Biochemist: One tyrosine on a helix of our target, inorganic pyrophosphatase, is surrounded by side chains from both helices of a 71-residue minibinder.

The target sequence is: MTDIIIEIPYNSFVKYEYDPEIRGIRCDRILHTAMAYPGNYGYIPNTKAGDGDPLDVLLISEYALYPMTTIKVNIIGALLTEDEKGMDEKLIAIPIEKVDPNYKGVNDIEDLPVYTLSKIKHFFNHYKDMEKNKWVKVGEFKNKQFAEELIKQSIQ

The starting binder is: SPYTQEELREIEAFLEAQYNNNLDQRAMILEELRGGEATEIQRPMLERELRQVLARLVSLERQIEEVRAAQ

Backbone model:
Amino acid sequence: MTDIIIEIPYNSFVKYEYDPEIRGIRCDRILHTAMAYPGNYGYIPNTKAGDGDPLDVLLISEYALYPMTTIKVNIIGALLTEDEKGMDEKLIAIPIEKVDPNYKGVNDIEDLPVYTLSKIKHFFNHYKDMEKNKWVKVGEFKNKQFAEELIKQSIQ
Amino acid sequence: SPYTQEELREIEAFLEAQYNNNLDQRAMILEELRGGEATEIQRPMLERELRQVLARLVSLERQIEEVRAAQ
């Protein structure tokens, strides 16, 4: 299990980011799309990916969490993506059972419904479509073992 | 109305796009539930998602009616 910090609530059309210089939440941009975030989106603190930012996490939950909420999760896989800045893996998580028992029995990416996986891919394929000079190419989902190794390699 | 006609058309288009997206989501969820391939773990997740989609469709339908009436 791992702590993550939420930046963007489930079902949001707003991309929030924490800005350490102002010590607050910045509205980075409003998405110009009909698709809201398909889960709570945030990062694993004290990690650094290849691009120097912390590892991104999409938390599957039916409830929106306030920005800057810390929550304990189980990482169950990853979605490989690439954008204009390079490779940009998205970890996929569920709440731990103590926090939300509705995900009991979900242990790996393949335990999620096909609908859920398709919705996640569709969102990341299109959420930048209306933004100039930004793009995303979405690859495959990877299993829990891959995601755990990625986290291990990224710990600061 | 505090909105211009152009602003109202933009709001309507945005709401209609969300509505159509939720119709697609409803269809996908129902297909997976009806196909018999959803596991005992997956079925409750799909049913919870369906309830949320249905609630959003009701809310969006009302909002679209209000925006159209303001035009």
């Amino acid at each position: 299990m791992t702590d993550i910090i939420i930046e963007i609530p489930y079902n949001s059309f707003v991309k929030y980011e924490y800005d350490p210089e102002i010590r607050g939440i910045r509205c980075d941009r409003i998405l110009h799309t009909a698709m809201a975030y398909p889960g709570n989106y945030g990062y694993i603190p004290n990690t650094k990916a290849g691009d120097g930012d912390p590892l991104d996490v999409l938390l599957i939950s039916e409830y929106a969490l306030y920005p800057m909420t810390t929550i304990k999760v189980n990482i169950i896989g990853a979605l490989l993506t690439e954008d204009e800045k390079g490779m940009d893996e998205k970890l996929i998580a569920i709440p731990i059972e103590k926090v939300d028992p509705n995900y009991k029995g979900v242990n790996d990416i393949e335990d999620l419904p096909v609908y859920t996986l398709s919705k996640i891919k569709h969102f990341f394929n299109h959420y930048k479509d209306m933004e100039k000079n930004k793009w995303v190419k979405v690859g495959e989902f990877k299993n829990k073992q891959f995601a755990e190794e990625l986290i291990k390699q990224s710990i600061q | 109305s505090p909105y211009t006609q152009e602003e109202l058309r933009e709001i309507e288009a945005f709401l209609e796009a969300q509505y159509n997206n939720n119709l697609d989501q409803r269809a996908m969820i129902l297909e997976e539930l009806r196909g018999g391939e959803a596991t005992e773990i997956q079925r409750p997740m799909l049913e919870r998602e369906l309830r949320q989609v249905l609630a959003r469709l009701v809310s969006l339908e009302r909002q679209i009616e209000e925006v159209r009436a303001a035009q």

How do they fit together?

Structural biologist: All the structures and outcomes here are predictions, and none is a measurement. That tyrosine is target Y115, and binder Q25, M28, I29, L46 and E49 rest against it. Nearby, binder E32 and Q42 hydrogen-bond to the target backbone, while binder M45 nestles among target Y103, V106, L112 and P113. Elsewhere, the first helix reaches target F13 and A34, and the second reaches target Y10 and E62. Each trial mutates the parent sequence, meaning the best binder so far, and is compared with it.

Biochemist: What does R48F+E49F do?

Structural biologist: It ranks about the same, so the parent sequence stays. The binder gives up salt bridges to target E62 and K119, but F48 lies against target E62, Y63 and N102, and F49 against target E62, Y103 and Y115. This packing, along with a new salt bridge from binder R56 to target E62, may offset the losses.

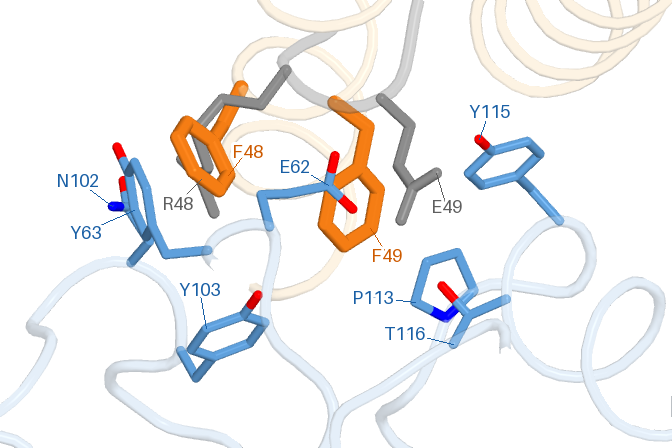
R48F+E49F near target E62, N102, Y103 and Y115, with old side chains in gray, new ones in orange and target residues in blue. In every panel, a dashed line is a polar contact in that particular model; the text follows the consensus of the predictions, so the two can differ.

Biochemist: And F14W+N20D, in the first helix?

Structural biologist: Computed binding is essentially unchanged, and neither mutation is kept. The tryptophan still meets target F13 and adds a hydrogen bond to the backbone of target T33, without evident benefit. Binder position 20 makes no lasting contact as either residue.

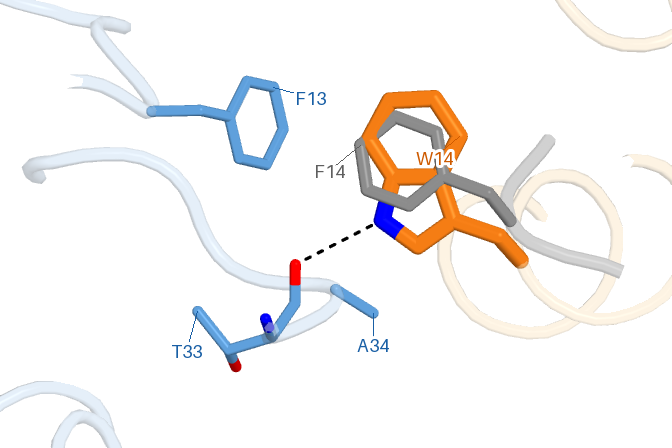
F14W beside target F13, T33 and A34.

Biochemist: How about F14A+E32K?

Structural biologist: That is computed to be strongly unfavorable, and the binder cannot be placed reliably. Alanine removes the ring that lay against target F13. Binder E32 had hydrogen-bonded to the backbone of target V114 and Y115, at the start of a helix. Exposed amide groups at such a spot generally suit a carboxylate and not a lysine, though either mutation could be responsible.

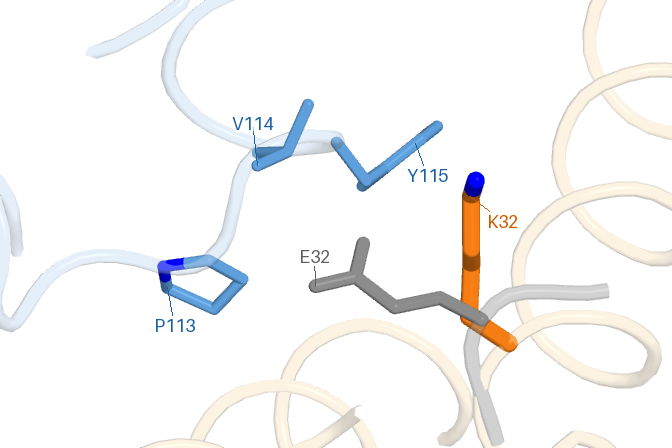
E32K with target P113, V114 and Y115.

Biochemist: What happens with L46V+R48N+Q52F, in the second helix?

Structural biologist: It ranks far lower, with no dependable binding arrangement. Valine may fall short of target P113 and Y115, asparagine cannot form the salt bridge to target E62, and phenylalanine cannot reproduce glutamine's hydrogen bonds to target Y10 and the E62 backbone. Their separate costs are unknown.

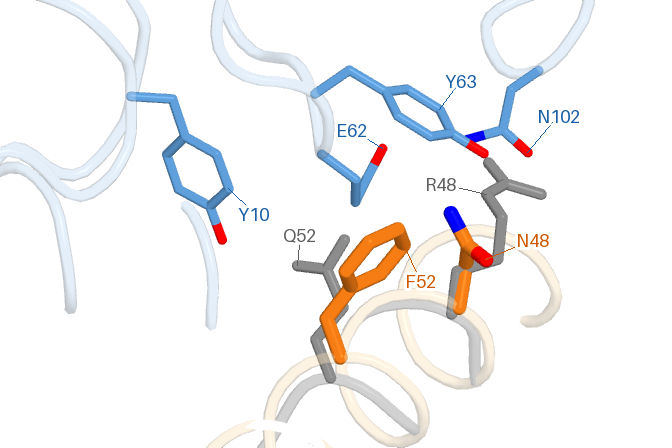
R48N+Q52F with target Y10, E62, Y63 and N102.

Biochemist: And I41S+L46W?

Structural biologist: Computed binding goes down sharply, and the binder sits differently. Its loop residue I41 had touched target G105, and its L46 had rested on target P113 and Y115. Neither replacement holds a steady contact. Tryptophan may be too bulky for that space, or serine too small to replace isoleucine.

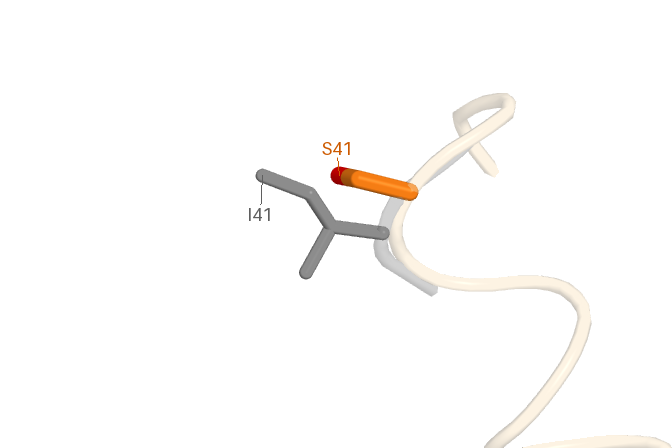
I41S, with the old binder laid onto the new pose and no target residue near enough to draw.

Biochemist: What comes of E32F+E49I?

Structural biologist: The pair is computed to be very unfavorable, leaving the binder's placement uncertain. These hydrophobic side chains can supply neither the hydrogen bonds to the backbone of target V114 and Y115 nor the salt bridge to target K119. Since binder E49 was replaced in the first trial without a net penalty, I suspect position 32 more.

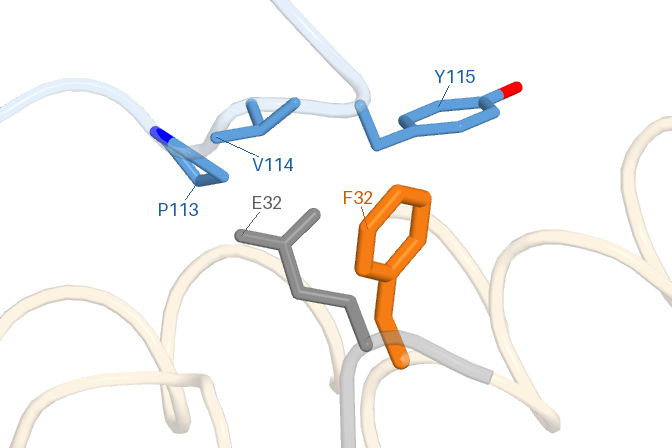
E32F alongside target P113, V114 and Y115.

Biochemist: How does F14L+N21Y fare?

Structural biologist: It ranks higher and becomes the parent sequence. Binder N21 only grazed target A34 and M35, whereas the tyrosine lies against both and reaches target H122. Binder position 14 shifts from target F13 to H32 and T33, and binder Q18 gains a hydrogen bond to the target T33 backbone. The ring plausibly fills unused space, but the credit belongs to the pair.

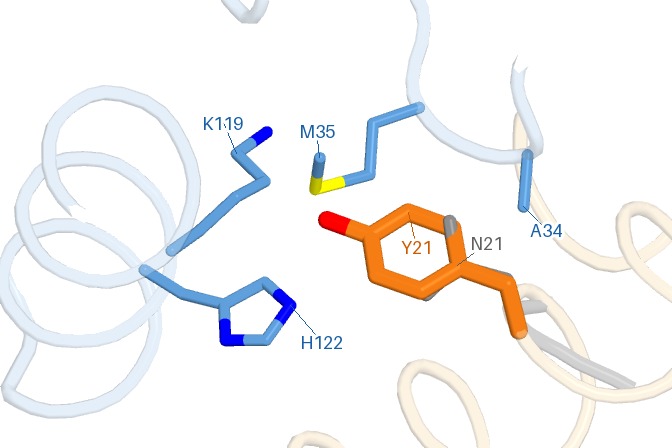
N21Y among target A34, M35, K119 and H122.

Biochemist: What about Q18R+Q52V?

Structural biologist: Computed binding holds about level, so the pair is not adopted. Arginine keeps the contacts of binder Q18 and adds a hydrogen bond to the backbone of target L31. Valine loses the hydrogen bonds to target Y10 and E62, and only brushes that tyrosine. A gain and a loss may be cancelling.

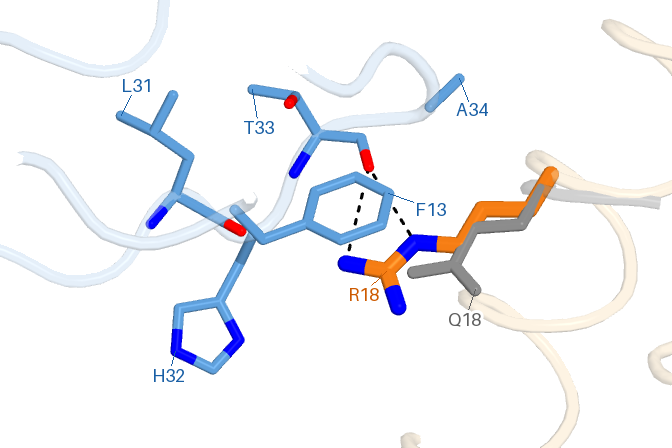
Q18R with target F13, L31, T33 and A34.

Biochemist: And E32D+R48E?

Structural biologist: This variant ranks much lower. The shorter aspartate keeps the backbone hydrogen bond to target Y115 but loses that to V114. Binder E48 puts a negative charge beside target E62, where a salt bridge had been. Both changes plausibly hurt, and binder L14 and Q18 also lose contacts around target T33.

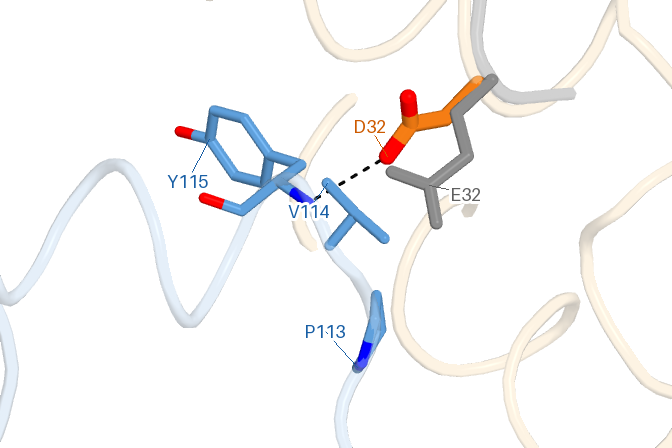
E32D next to target P113, V114 and Y115.

Biochemist: What does Q18L+E32Q give?

Structural biologist: Computed binding goes down steeply, and no trustworthy pose emerges. Leucine's side chain cannot hydrogen-bond to the target T33 backbone. Glutamine keeps glutamate's length but lacks its charge, which may matter at the start of the target helix. This trial cannot separate the two effects.

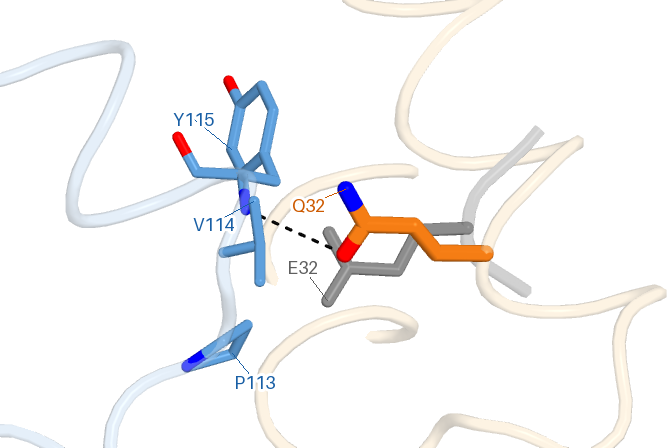
E32Q beside target P113, V114 and Y115.

Biochemist: How about N20E+Q52N+R56D?

Structural biologist: Together they are computed to be highly unfavorable. Binder N52 hardly reaches target Y10 and loses glutamine's hydrogen bonds. Binder R56 had skimmed target Y10 and N11, while neither new acidic residue makes a stable contact. Lost hydrogen bonds or added negative charge could contribute.

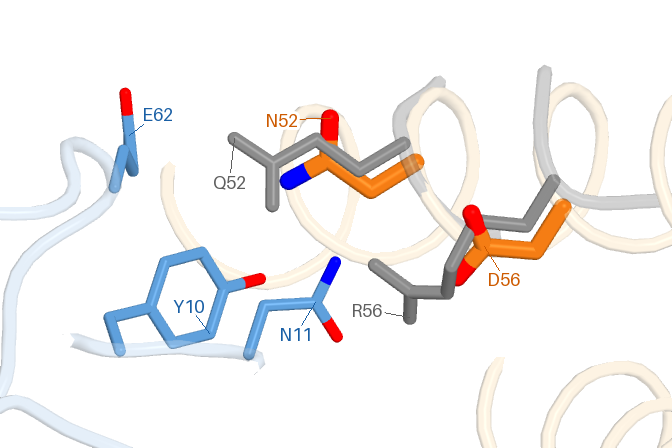
Q52N+R56D near target Y10, N11 and E62.

Biochemist: And Q18R+Q52V+R56N?

Structural biologist: Computed binding goes up, and all three enter the parent sequence. Binder R18 again bonds to the backbone of target L31 and T33. Binder N56 now hydrogen-bonds to target N11, V52 settles against target Y10, and E49 gains a hydrogen bond to target T116. Because Q18R+Q52V alone was neutral, R56N makes the difference in this background, perhaps because a short amide fits this edge better than arginine.

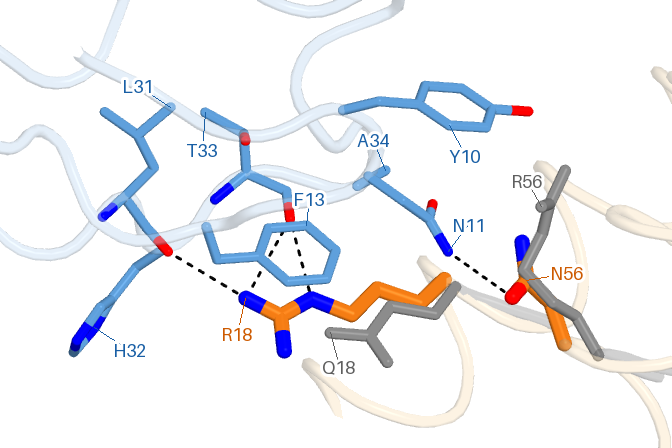
Q18R+R56N with target Y10, N11, F13, L31 and T33.

Biochemist: What happens with R18L+Q25L+E32V?

Structural biologist: It ranks far lower, and the binder has no convincing placement. The replaced side chains had hydrogen-bonded to target L31, T33, V114 and Y115, mostly through the target's backbone. Hydrocarbon side chains cannot do that, which is a likely explanation.

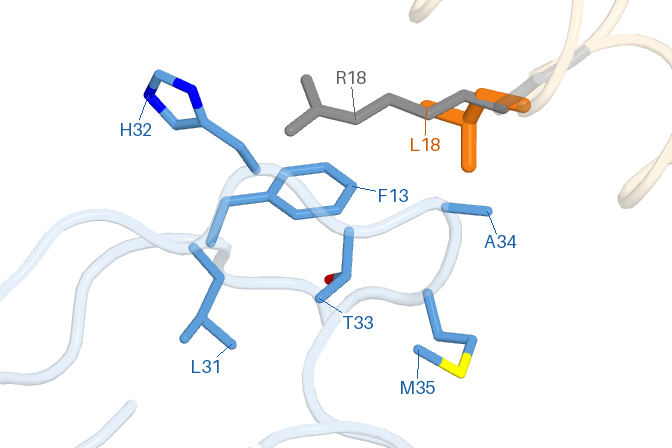
R18L near target F13, L31, T33 and A34, with the variant laid onto the earlier design's pose.

Biochemist: And Q25S+V52N?

Structural biologist: The ranking hardly moves, and the parent sequence stands. Serine preserves both the hydrogen bond and the packing with target Y115. Binder N52 bonds to target Y10 and N11, while binder N56 loses its bond to N11, apparently an even trade. So asparagine at 52 is tolerated here, and its earlier showing probably depended on the residues accompanying it.

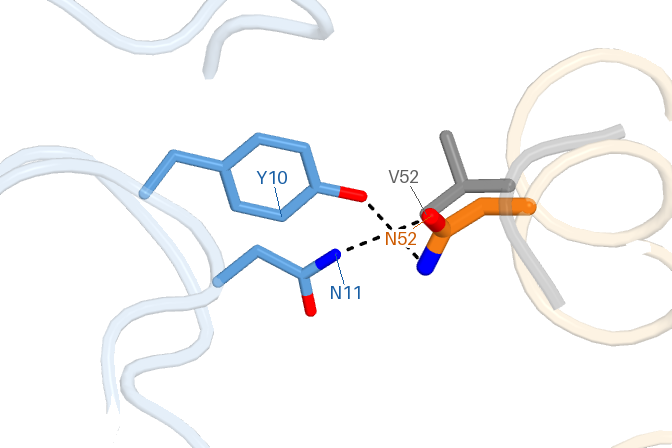
V52N beside target Y10 and N11.

Biochemist: What about Y21L+E32D+E49M?

Structural biologist: That combination is computed to be strongly unfavorable. Leucine still covers target A34 and M35, but aspartate loses the backbone bonds to target V114 and Y115. Methionine touches target Y115 and T116 without the former hydrogen bond to T116 or salt bridge to K119. Binder R18 loses its backbone bonds too, so missing polar contacts seem the likeliest cause.

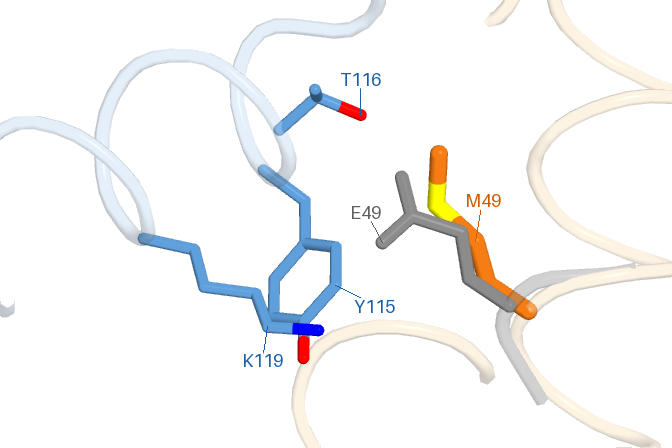
E49M with target Y115, T116 and K119.

Biochemist: How does R18I+R51H do?

Structural biologist: Computed binding goes down a long way. Isoleucine retains the packing against target F13 and A34 but drops the backbone bonds to target L31 and T33. Binder R51 only grazed target E62, and histidine has no steady partner. That points toward position 18, although the lost charge at 51 may also count.

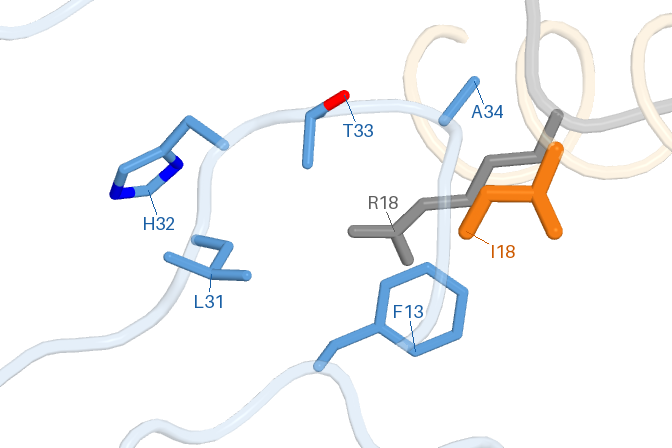
R18I among target F13, L31, T33 and A34.

Biochemist: And R18I+Q42R?

Structural biologist: It ranks much lower, with no reliable bound structure. Besides removing binder R18, it replaces a glutamine that bonded to the backbone of target D111 and L112 and lay against P113. Arginine may fit poorly there, but R18I could account for the drop by itself.

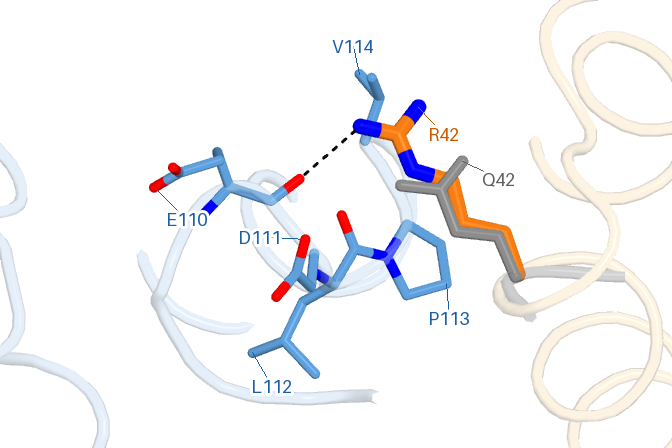
Q42R near target E110, D111, L112 and P113.

Biochemist: Which design comes out best overall?

Structural biologist: The one carrying F14L+Q18R+N21Y+Q52V+R56N. It ranks far higher than the start, and its interface is predicted with confidence.

Its sequence is: SPYTQEELREIEALLEARYNYNLDQRAMILEELRGGEATEIQRPMLERELRVVLANLVSLERQIEEVRAAQ

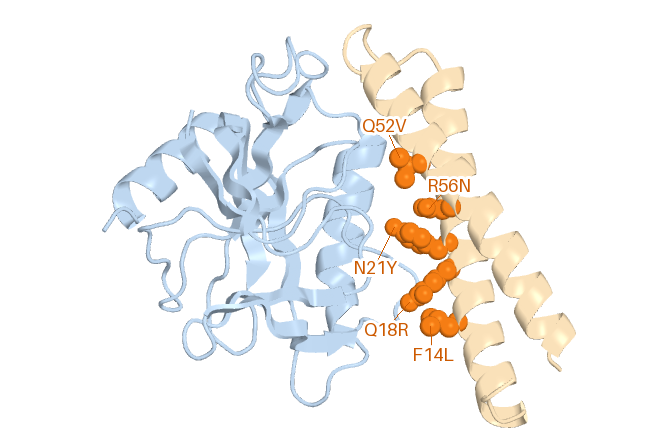
The whole final complex, with the target in pale blue, the binder in pale orange and side chains that differ from the start as orange spheres.

Biochemist: So what does this target want from a binder?

Structural biologist: The predictions favor a hydrophobic center, with binder M28, I29 and L46 around target Y115 and binder M45 against target Y103, V106, L112 and P113. Of these, only position 46 was varied, and never alone.

Around that center, they favor side chains that hydrogen-bond to the target backbone: glutamate at binder position 32, arginine or glutamine at 18, and glutamine at 42. Leucine at 14 with tyrosine at 21 suits the stretch from target H32 to M35. Asparagine at 56, with valine or asparagine at 52, suits target Y10 and N11, and either glutamine or serine at 25 can bond to target Y115. Binder R48 and E49 complement target E62 and K119, though a pair of phenylalanines does about as well.

The predictions argue most consistently against replacing binder E32, even with aspartate or glutamine, and against aliphatic residues at 18. They also caution against resizing binder L46 or placing an acid beside target E62. Each of those mutations came with others, so these warnings are inferences from the combinations tried.